The target is a NusG-like N-terminal domain-containing protein from Desulforudis: MHWYAVQVTTRHENKVKKYLEKQKNNGLAGKVGQVLTIQDSLSGYVFIESDMWPEPYLRGLATWHRVIGQVSWAEIAGMMDSAGQFTPFKQGDRVEILGGPLMGLIGTVKHAGPERSKVVVTFFNDKVAVEVENQMLRSA

The starting design is a 73-residue minibinder: QKIAVPFSESSEEANRRLLASLVKEIERLRAEGRLPDDDEEPEFEIFPNGGFAVIATPEEGRIVLEAYRRLRQ

The site centres on an exposed strand edge, where target Ala129 and Glu131 form backbone hydrogen bonds with the binder's second strand. Alongside it, the binder's first helix covers a nonpolar patch of target Pro101, Leu102, Phe123 and Phe124. All structures and effects on binding here come from computation, not experiment. Each round modifies the incumbent, the best design so far.

## Round 1: p.Ile3Leu/p.Glu45His

Binder Ile3 grazes target Ala29 and Gly30, while Glu45 forms a salt bridge with target Arg116. Do we keep or toss p.Ile3Leu/p.Glu45His?

Toss; predicted binding worsens sharply, and no reliable complex emerges. Histidine may lack the reach to replace glutamate, but either substitution could be responsible.

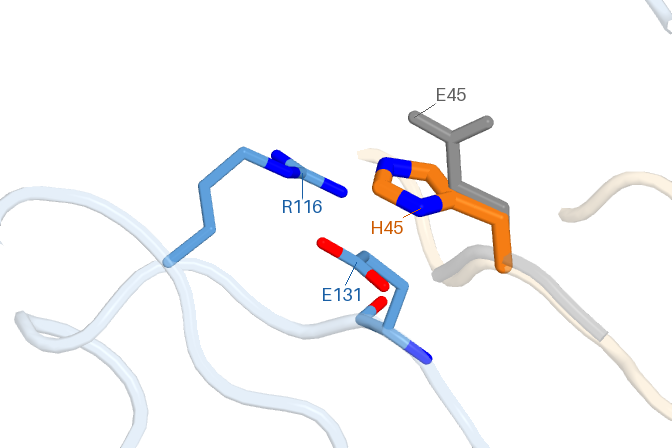
The p.Glu45His substitution is laid onto the earlier pose, with the old side chain gray, the new one orange, and target Arg116 and Glu131 blue. The close-ups each come from a single predicted structure, whose polar contacts are dashed; the text goes by what most predictions agree on, which may be fewer bonds.

## Round 2: p.Gly50Leu

Gly50, in the binder's third strand, brushes target Gly100 and Pro101. Is it true, as a colleague thinks, that p.Gly50Leu binds more poorly?

Yes, far more poorly in the prediction, with no dependable placement. Leucine may crowd the target loop or disfavor a backbone shape that glycine allows.

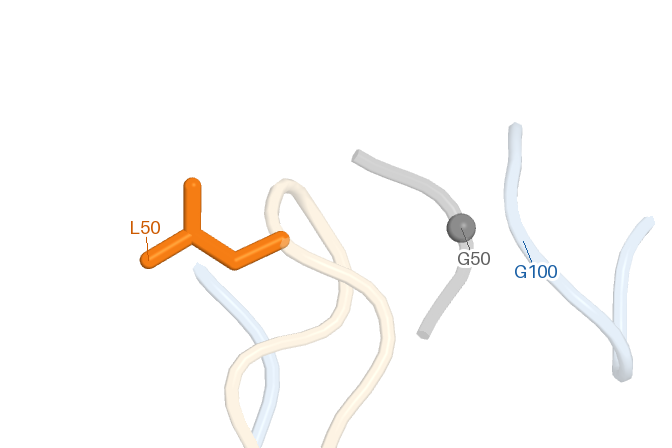
Here p.Gly50Leu is laid onto the earlier pose beside target Gly100.

## Round 3: p.Glu45Asp

Return to binder Glu45 and its bridge to target Arg116. Might p.Glu45Asp be expected to bind more poorly?

Yes, poorer binding is expected, and the new contacts are uncertain. Aspartate keeps the charge but is one carbon shorter, suggesting that reach matters.

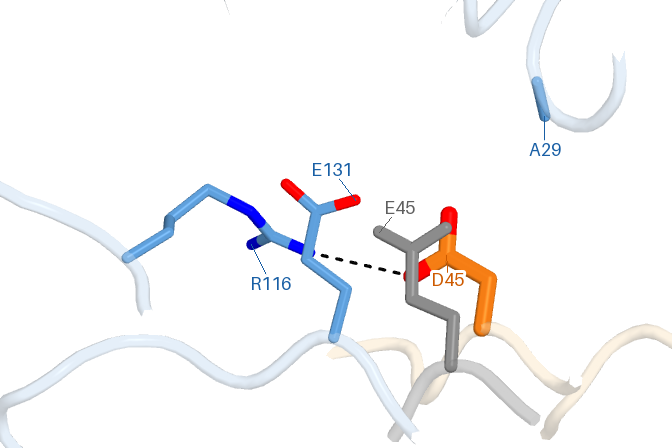
The p.Glu45Asp substitution appears with target Ala29, Arg116 and Glu131.

## Round 4: p.Lys2Tyr/p.Glu43Ser/p.Phe44Val

Binder Lys2 shares a backbone hydrogen bond with target Lys31, Glu43 pairs with target Lys118, and Phe44 joins the strand pairing while resting on target Val128. What would you expect from p.Lys2Tyr/p.Glu43Ser/p.Phe44Val?

Expect much weaker binding. No convincing arrangement is found, plausibly because a salt bridge and an aromatic ring disappear together.

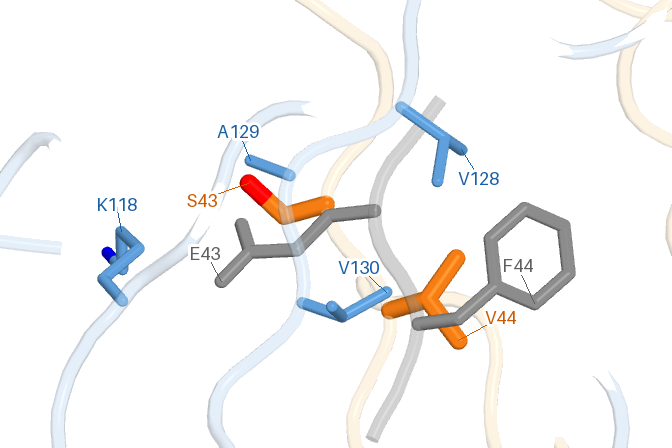
Target Lys118, Val128, Ala129 and Val130 accompany p.Glu43Ser/p.Phe44Val.

## Round 5: p.Arg16Asn

Arg16, on the binder's first helix, lies against target Pro101 and Phe123 and hydrogen-bonds to that proline's backbone. Would p.Arg16Asn bind any differently?

Yes, far more weakly, by prediction, and its position is unresolved. Asparagine is probably too short to supply both the packing and the bond.

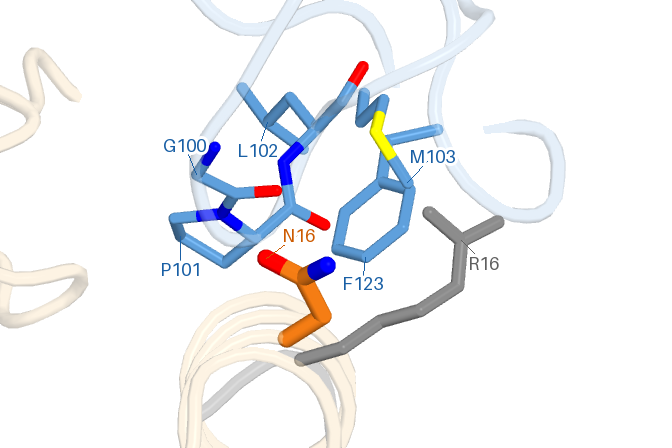
Laid onto the earlier pose, p.Arg16Asn appears with target Pro101 and Phe123.

## Round 6: p.Arg16Ile/p.Glu45Asp/p.Phe52Glu

Binder Arg16 meets target Pro101 and Phe123, Glu45 bridges to target Arg116, and third-strand Phe52 skims target Pro101. Would p.Arg16Ile/p.Glu45Asp/p.Phe52Glu make the binder better?

Probably not; it looks far worse, with no trustworthy pose. The loss exceeds that from p.Glu45Asp alone, so removing the arginine or putting charge near the nonpolar patch likely adds harm.

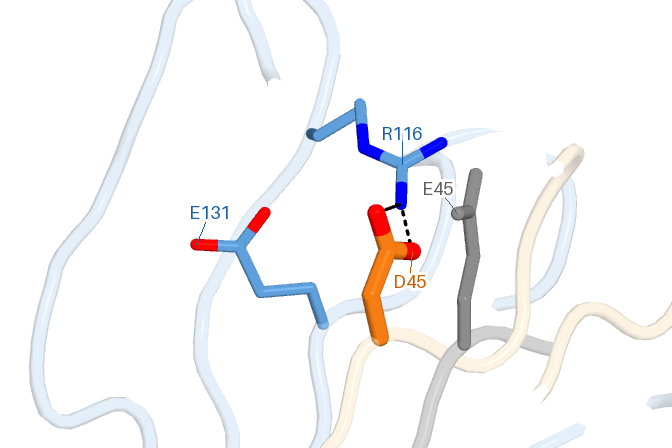
The p.Glu45Asp substitution is drawn with target Arg116 and Glu131.

## Round 7: p.Pro42Val/p.Glu43Asp

Binder Pro42, just before the second strand, bonds backbone to backbone with target Ala129, and Glu43 pairs with target Lys118. Keep or toss p.Pro42Val/p.Glu43Asp?

Toss; computed binding falls steeply, leaving no reliable contacts to inspect. Losing proline's rigidity while shortening the acid may unsettle the start of the strand.

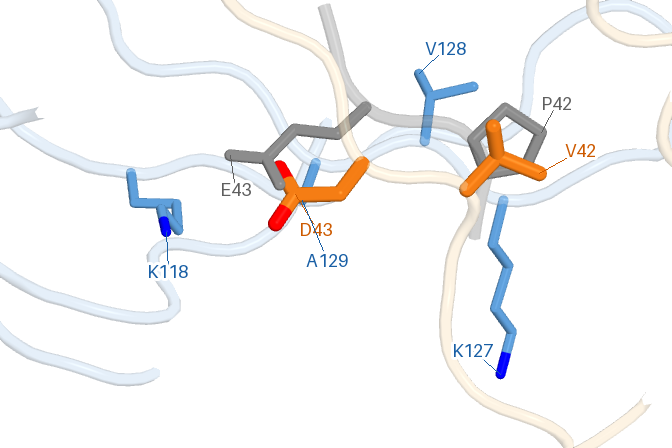
Target Lys118, Lys127, Val128 and Ala129 are shown with p.Pro42Val/p.Glu43Asp.

## Round 8: p.Glu43Ala

Now take binder Glu43, the partner of target Lys118, alone. Does p.Glu43Ala weaken binding, as my colleague suspects?

Yes, the prediction agrees. The bound arrangement is uncertain, but alanine cannot form a salt bridge, which suggests that this pair contributes.

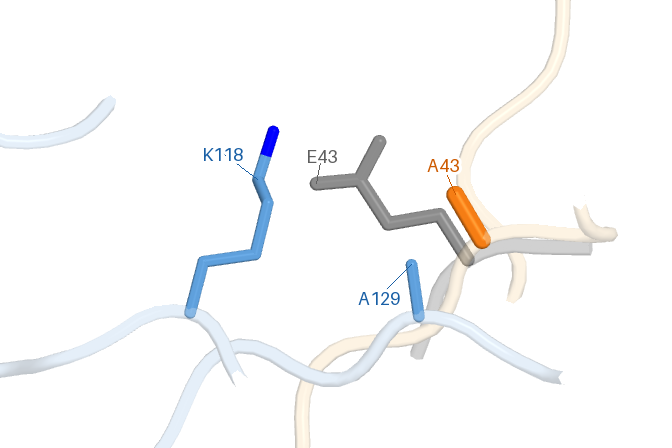
The p.Glu43Ala substitution appears with target Lys118 and Ala129.

## Round 9: p.Ala4Ser

Ala4, in the binder's first strand, rests on target Ala29. Might p.Ala4Ser be expected to bind more poorly?

No; predicted binding is similar. Serine keeps the same contact, and its hydroxyl apparently adds little. The starting design remains the incumbent.

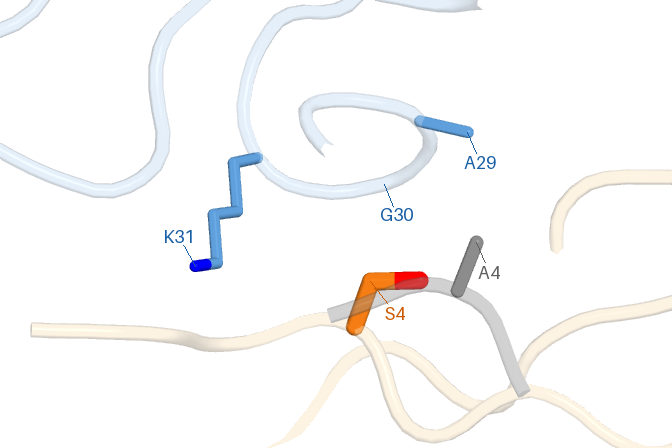
Target Ala29, Gly30 and Lys31 accompany p.Ala4Ser.

## Round 10: p.Ala4Ile/p.Arg16Asp

Binder Ala4 touches target Ala29, while Arg16 engages target Pro101 and Phe123. What would you expect from p.Ala4Ile/p.Arg16Asp?

Expect much weaker binding, with no credible complex. Aspartate cannot donate arginine's hydrogen bond, making it the likelier culprit, though its effect is not isolated.

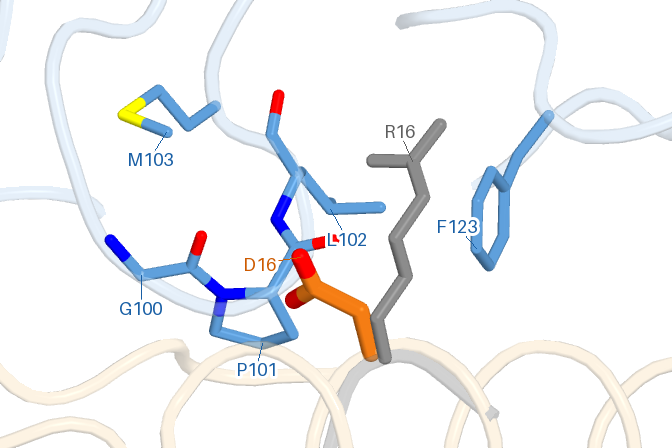
Here p.Arg16Asp is laid onto the earlier pose near target Pro101 and Phe123.

## Round 11: p.Ile3Val/p.Glu12Thr/p.Glu41Tyr

Binder Ile3 grazes target Ala29 and Gly30, helical Glu12 meets target Gly100, and loop residue Glu41 lies against target Val120, Lys127 and Val128. Would p.Ile3Val/p.Glu12Thr/p.Glu41Tyr bind any differently?

Yes, more strongly, as modelled. Thr12 and Tyr41 keep the same partners, while Val3 brushes only target Gly30. A ring may suit the target's valines better than an acid does, but the credit cannot be divided. All three substitutions carry forward.

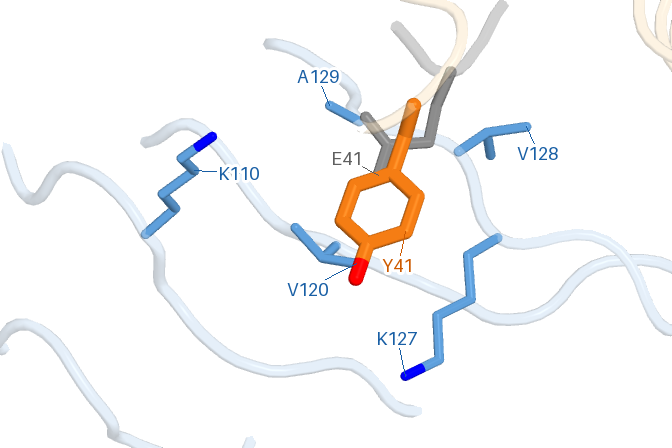
The p.Glu41Tyr substitution appears with target Val120, Lys127 and Val128.

## Round 12: p.Lys2Arg

In the new incumbent, binder Lys2 only skims target Met1 and Asp51. Would p.Lys2Arg make the binder better?

Probably not; predicted binding looks unchanged. Arginine also reaches target Gly30 and Lys31, but every touch is light, presumably too light to matter. Lys2 stays.

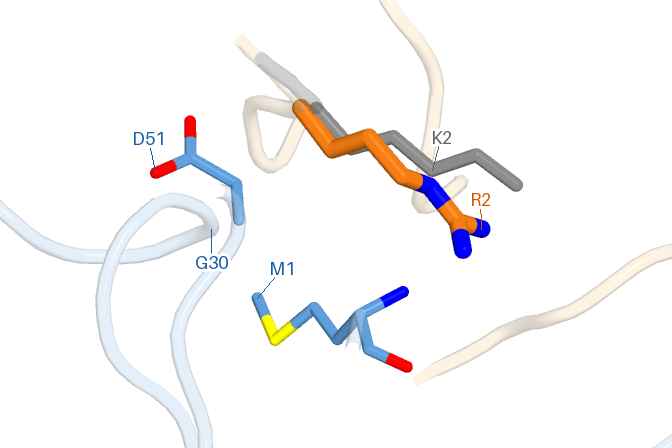
With the old binder laid onto the new pose, p.Lys2Arg appears beside target Met1, Gly30 and Asp51.

## Round 13: p.Glu27Tyr

Glu27, on the binder's first helix, presses against target Asp126, another acid. Keep or toss p.Glu27Tyr?

Keep; predicted binding improves, and Tyr27 joins the incumbent. It rests on target Asp126 and hydrogen-bonds to the backbone of target Lys127, while binder Lys24 also settles against Asp126. Relieved repulsion and the new bond probably both help.

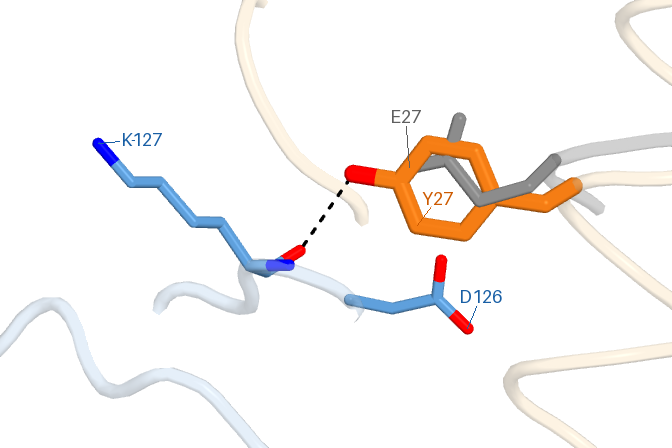
Target Asp126 and Lys127 are drawn with p.Glu27Tyr.

## Round 14: p.Arg16Tyr/p.Pro48Ser

Binder Arg16 contacts target Pro101 and Phe123, and loop residue Pro48 sits against target Glu133 and Met136. Is it true, as my colleague thinks, that p.Arg16Tyr/p.Pro48Ser binds more poorly?

Yes, the computed loss is large. Tyr16 retains the packing without the hydrogen bond, Ser48 hardly reaches its partners, and binder Lys24 loses contacts with target Phe124 and Asp126. Any of these could contribute.

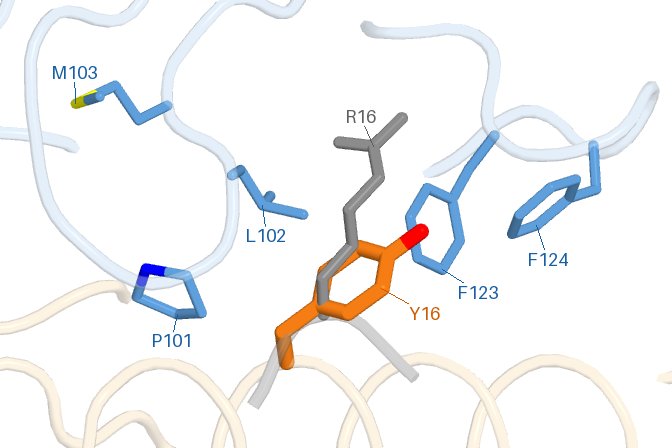
The p.Arg16Tyr substitution appears with target Pro101, Phe123 and Phe124.

## Round 15: p.Glu40Arg/p.Pro42Leu/p.Ile46Met

Binder Glu40 bridges to target Lys110, Pro42 bonds to target Ala129, and second-strand Ile46 nestles among target Pro101, Leu102, Val130 and Val132. Might p.Glu40Arg/p.Pro42Leu/p.Ile46Met bind more poorly?

Yes, poorer binding is expected. Arg40 finds no steady partner, Leu42 keeps the backbone bond, and Met46 trades target Pro101 for Gly100. Binder Glu45 also nears the like-charged target Glu131. The lost bridge and this repulsion may outweigh new polar contacts with target Lys24, Met103 and Arg116.

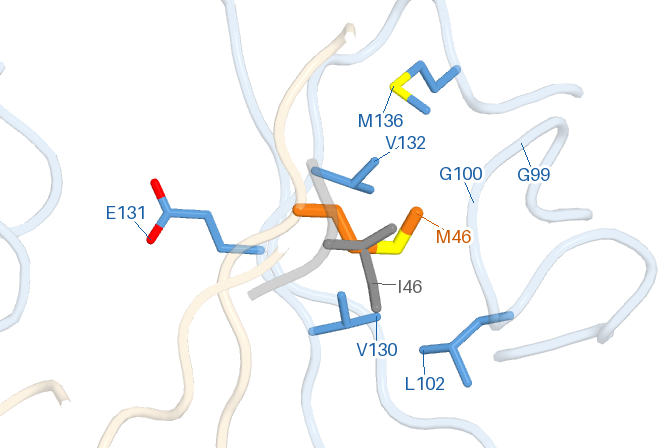
Target Gly100, Leu102, Val130 and Val132 accompany p.Ile46Met.

## Round 16: p.Thr12Phe/p.Arg16Trp/p.Ala20Phe

Along the binder's helix, Thr12 meets target Gly100, Arg16 target Pro101 and Phe123, and Ala20 target Phe123 and Phe124. What would you expect from p.Thr12Phe/p.Arg16Trp/p.Ala20Phe?

Expect far weaker binding. The rings touch more of the patch, but arginine's hydrogen bond vanishes, binder Ile46 leaves target Leu102, and binder Glu43 approaches target Glu131. The added bulk may disturb the neighboring strand's fit.

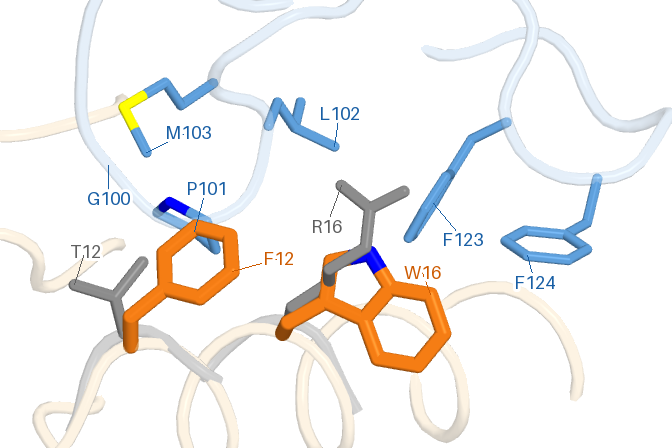
Here p.Thr12Phe/p.Arg16Trp appears with target Gly100, Pro101, Met103, Phe123 and Phe124.

## Round 17: p.Tyr41Phe/p.Phe44Tyr/p.Pro48Met

Binder Tyr41 covers target Val120, Lys127 and Val128, Phe44 also meets that Val128, and Pro48 touches target Glu133 and Met136. Would p.Tyr41Phe/p.Phe44Tyr/p.Pro48Met bind any differently?

Yes, much more weakly, as modelled. Phe41 keeps its partners and Tyr44 adds target Leu102 and Val130, but Met48 has no lasting contact. Despite gains near the binder's N-terminus, its Thr12, Lys24 and Ile46 each lose packing, suggesting a shifted fit.

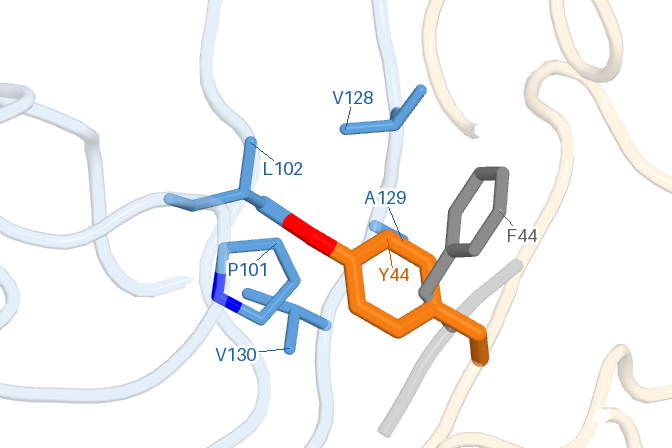
The p.Phe44Tyr substitution is drawn with target Leu102, Val128 and Val130.

## Round 18: p.Ala4Leu/p.Glu45Arg

Binder Ala4 now only brushes target Ala29 and Gly30, while Glu45 still bridges to target Arg116. Would p.Ala4Leu/p.Glu45Arg make the binder better?

Probably, yes; the predicted gain is large, and both substitutions are kept. Arg45 forms a salt bridge with target Glu131 and lies against target Arg116 despite their like charges. Binder Ile55 gains contact with target Glu131, while binder Phe52 leaves target Pro101. Leu4 has no steady target contact, so the long arginine seems the likelier cause, although leucine could help within the fold.

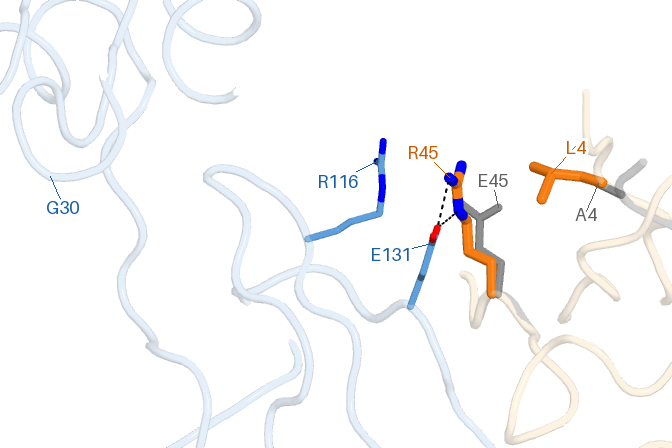
Target Gly30, Arg116 and Glu131 accompany p.Ala4Leu/p.Glu45Arg.

## What the target wants

The best design overall, predicted to bind far better than the start, carries p.Ile3Val/p.Ala4Leu/p.Glu12Thr/p.Glu27Tyr/p.Glu41Tyr/p.Glu45Arg: QKVLVPFSESSTEANRRLLASLVKEIYRLRAEGRLPDDDEYPEFRIFPNGGFAVIATPEEGRIVLEAYRRLRQ

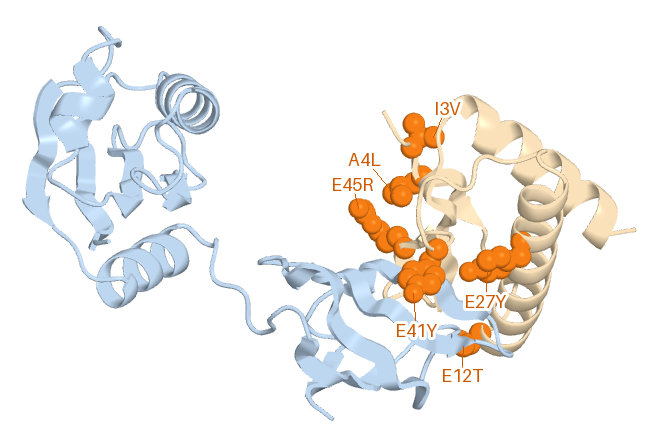
The final complex shows the target in pale blue and the binder in pale orange, with side chains that differ from the start as orange spheres.

The predictions favor a binder that pairs its backbone with target Ala129 and Glu131, using hydrophobic Phe44 and Ile46 flanked by Pro42 and Pro48. Long charged side chains line this stretch: binder Glu40 faces target Lys110, Glu43 faces target Lys118, and Arg45 faces target Glu131. Aromatic Tyr41 covers the target's nearby valines, though it, like Arg45, is only ever introduced alongside other substitutions.

On the binder's helix, they favor Arg16 for packing and hydrogen bonding at target Pro101, nonpolar Leu19, Ala20 and Val23 along the interface, and Lys24 with neutral Tyr27 beside target Asp126.

They disfavor replacing binder Arg16, shortening side chains at 43 or 45, leaving an acid at 27, putting leucine in place of Gly50, and loading positions 12, 16 and 20 together with large rings.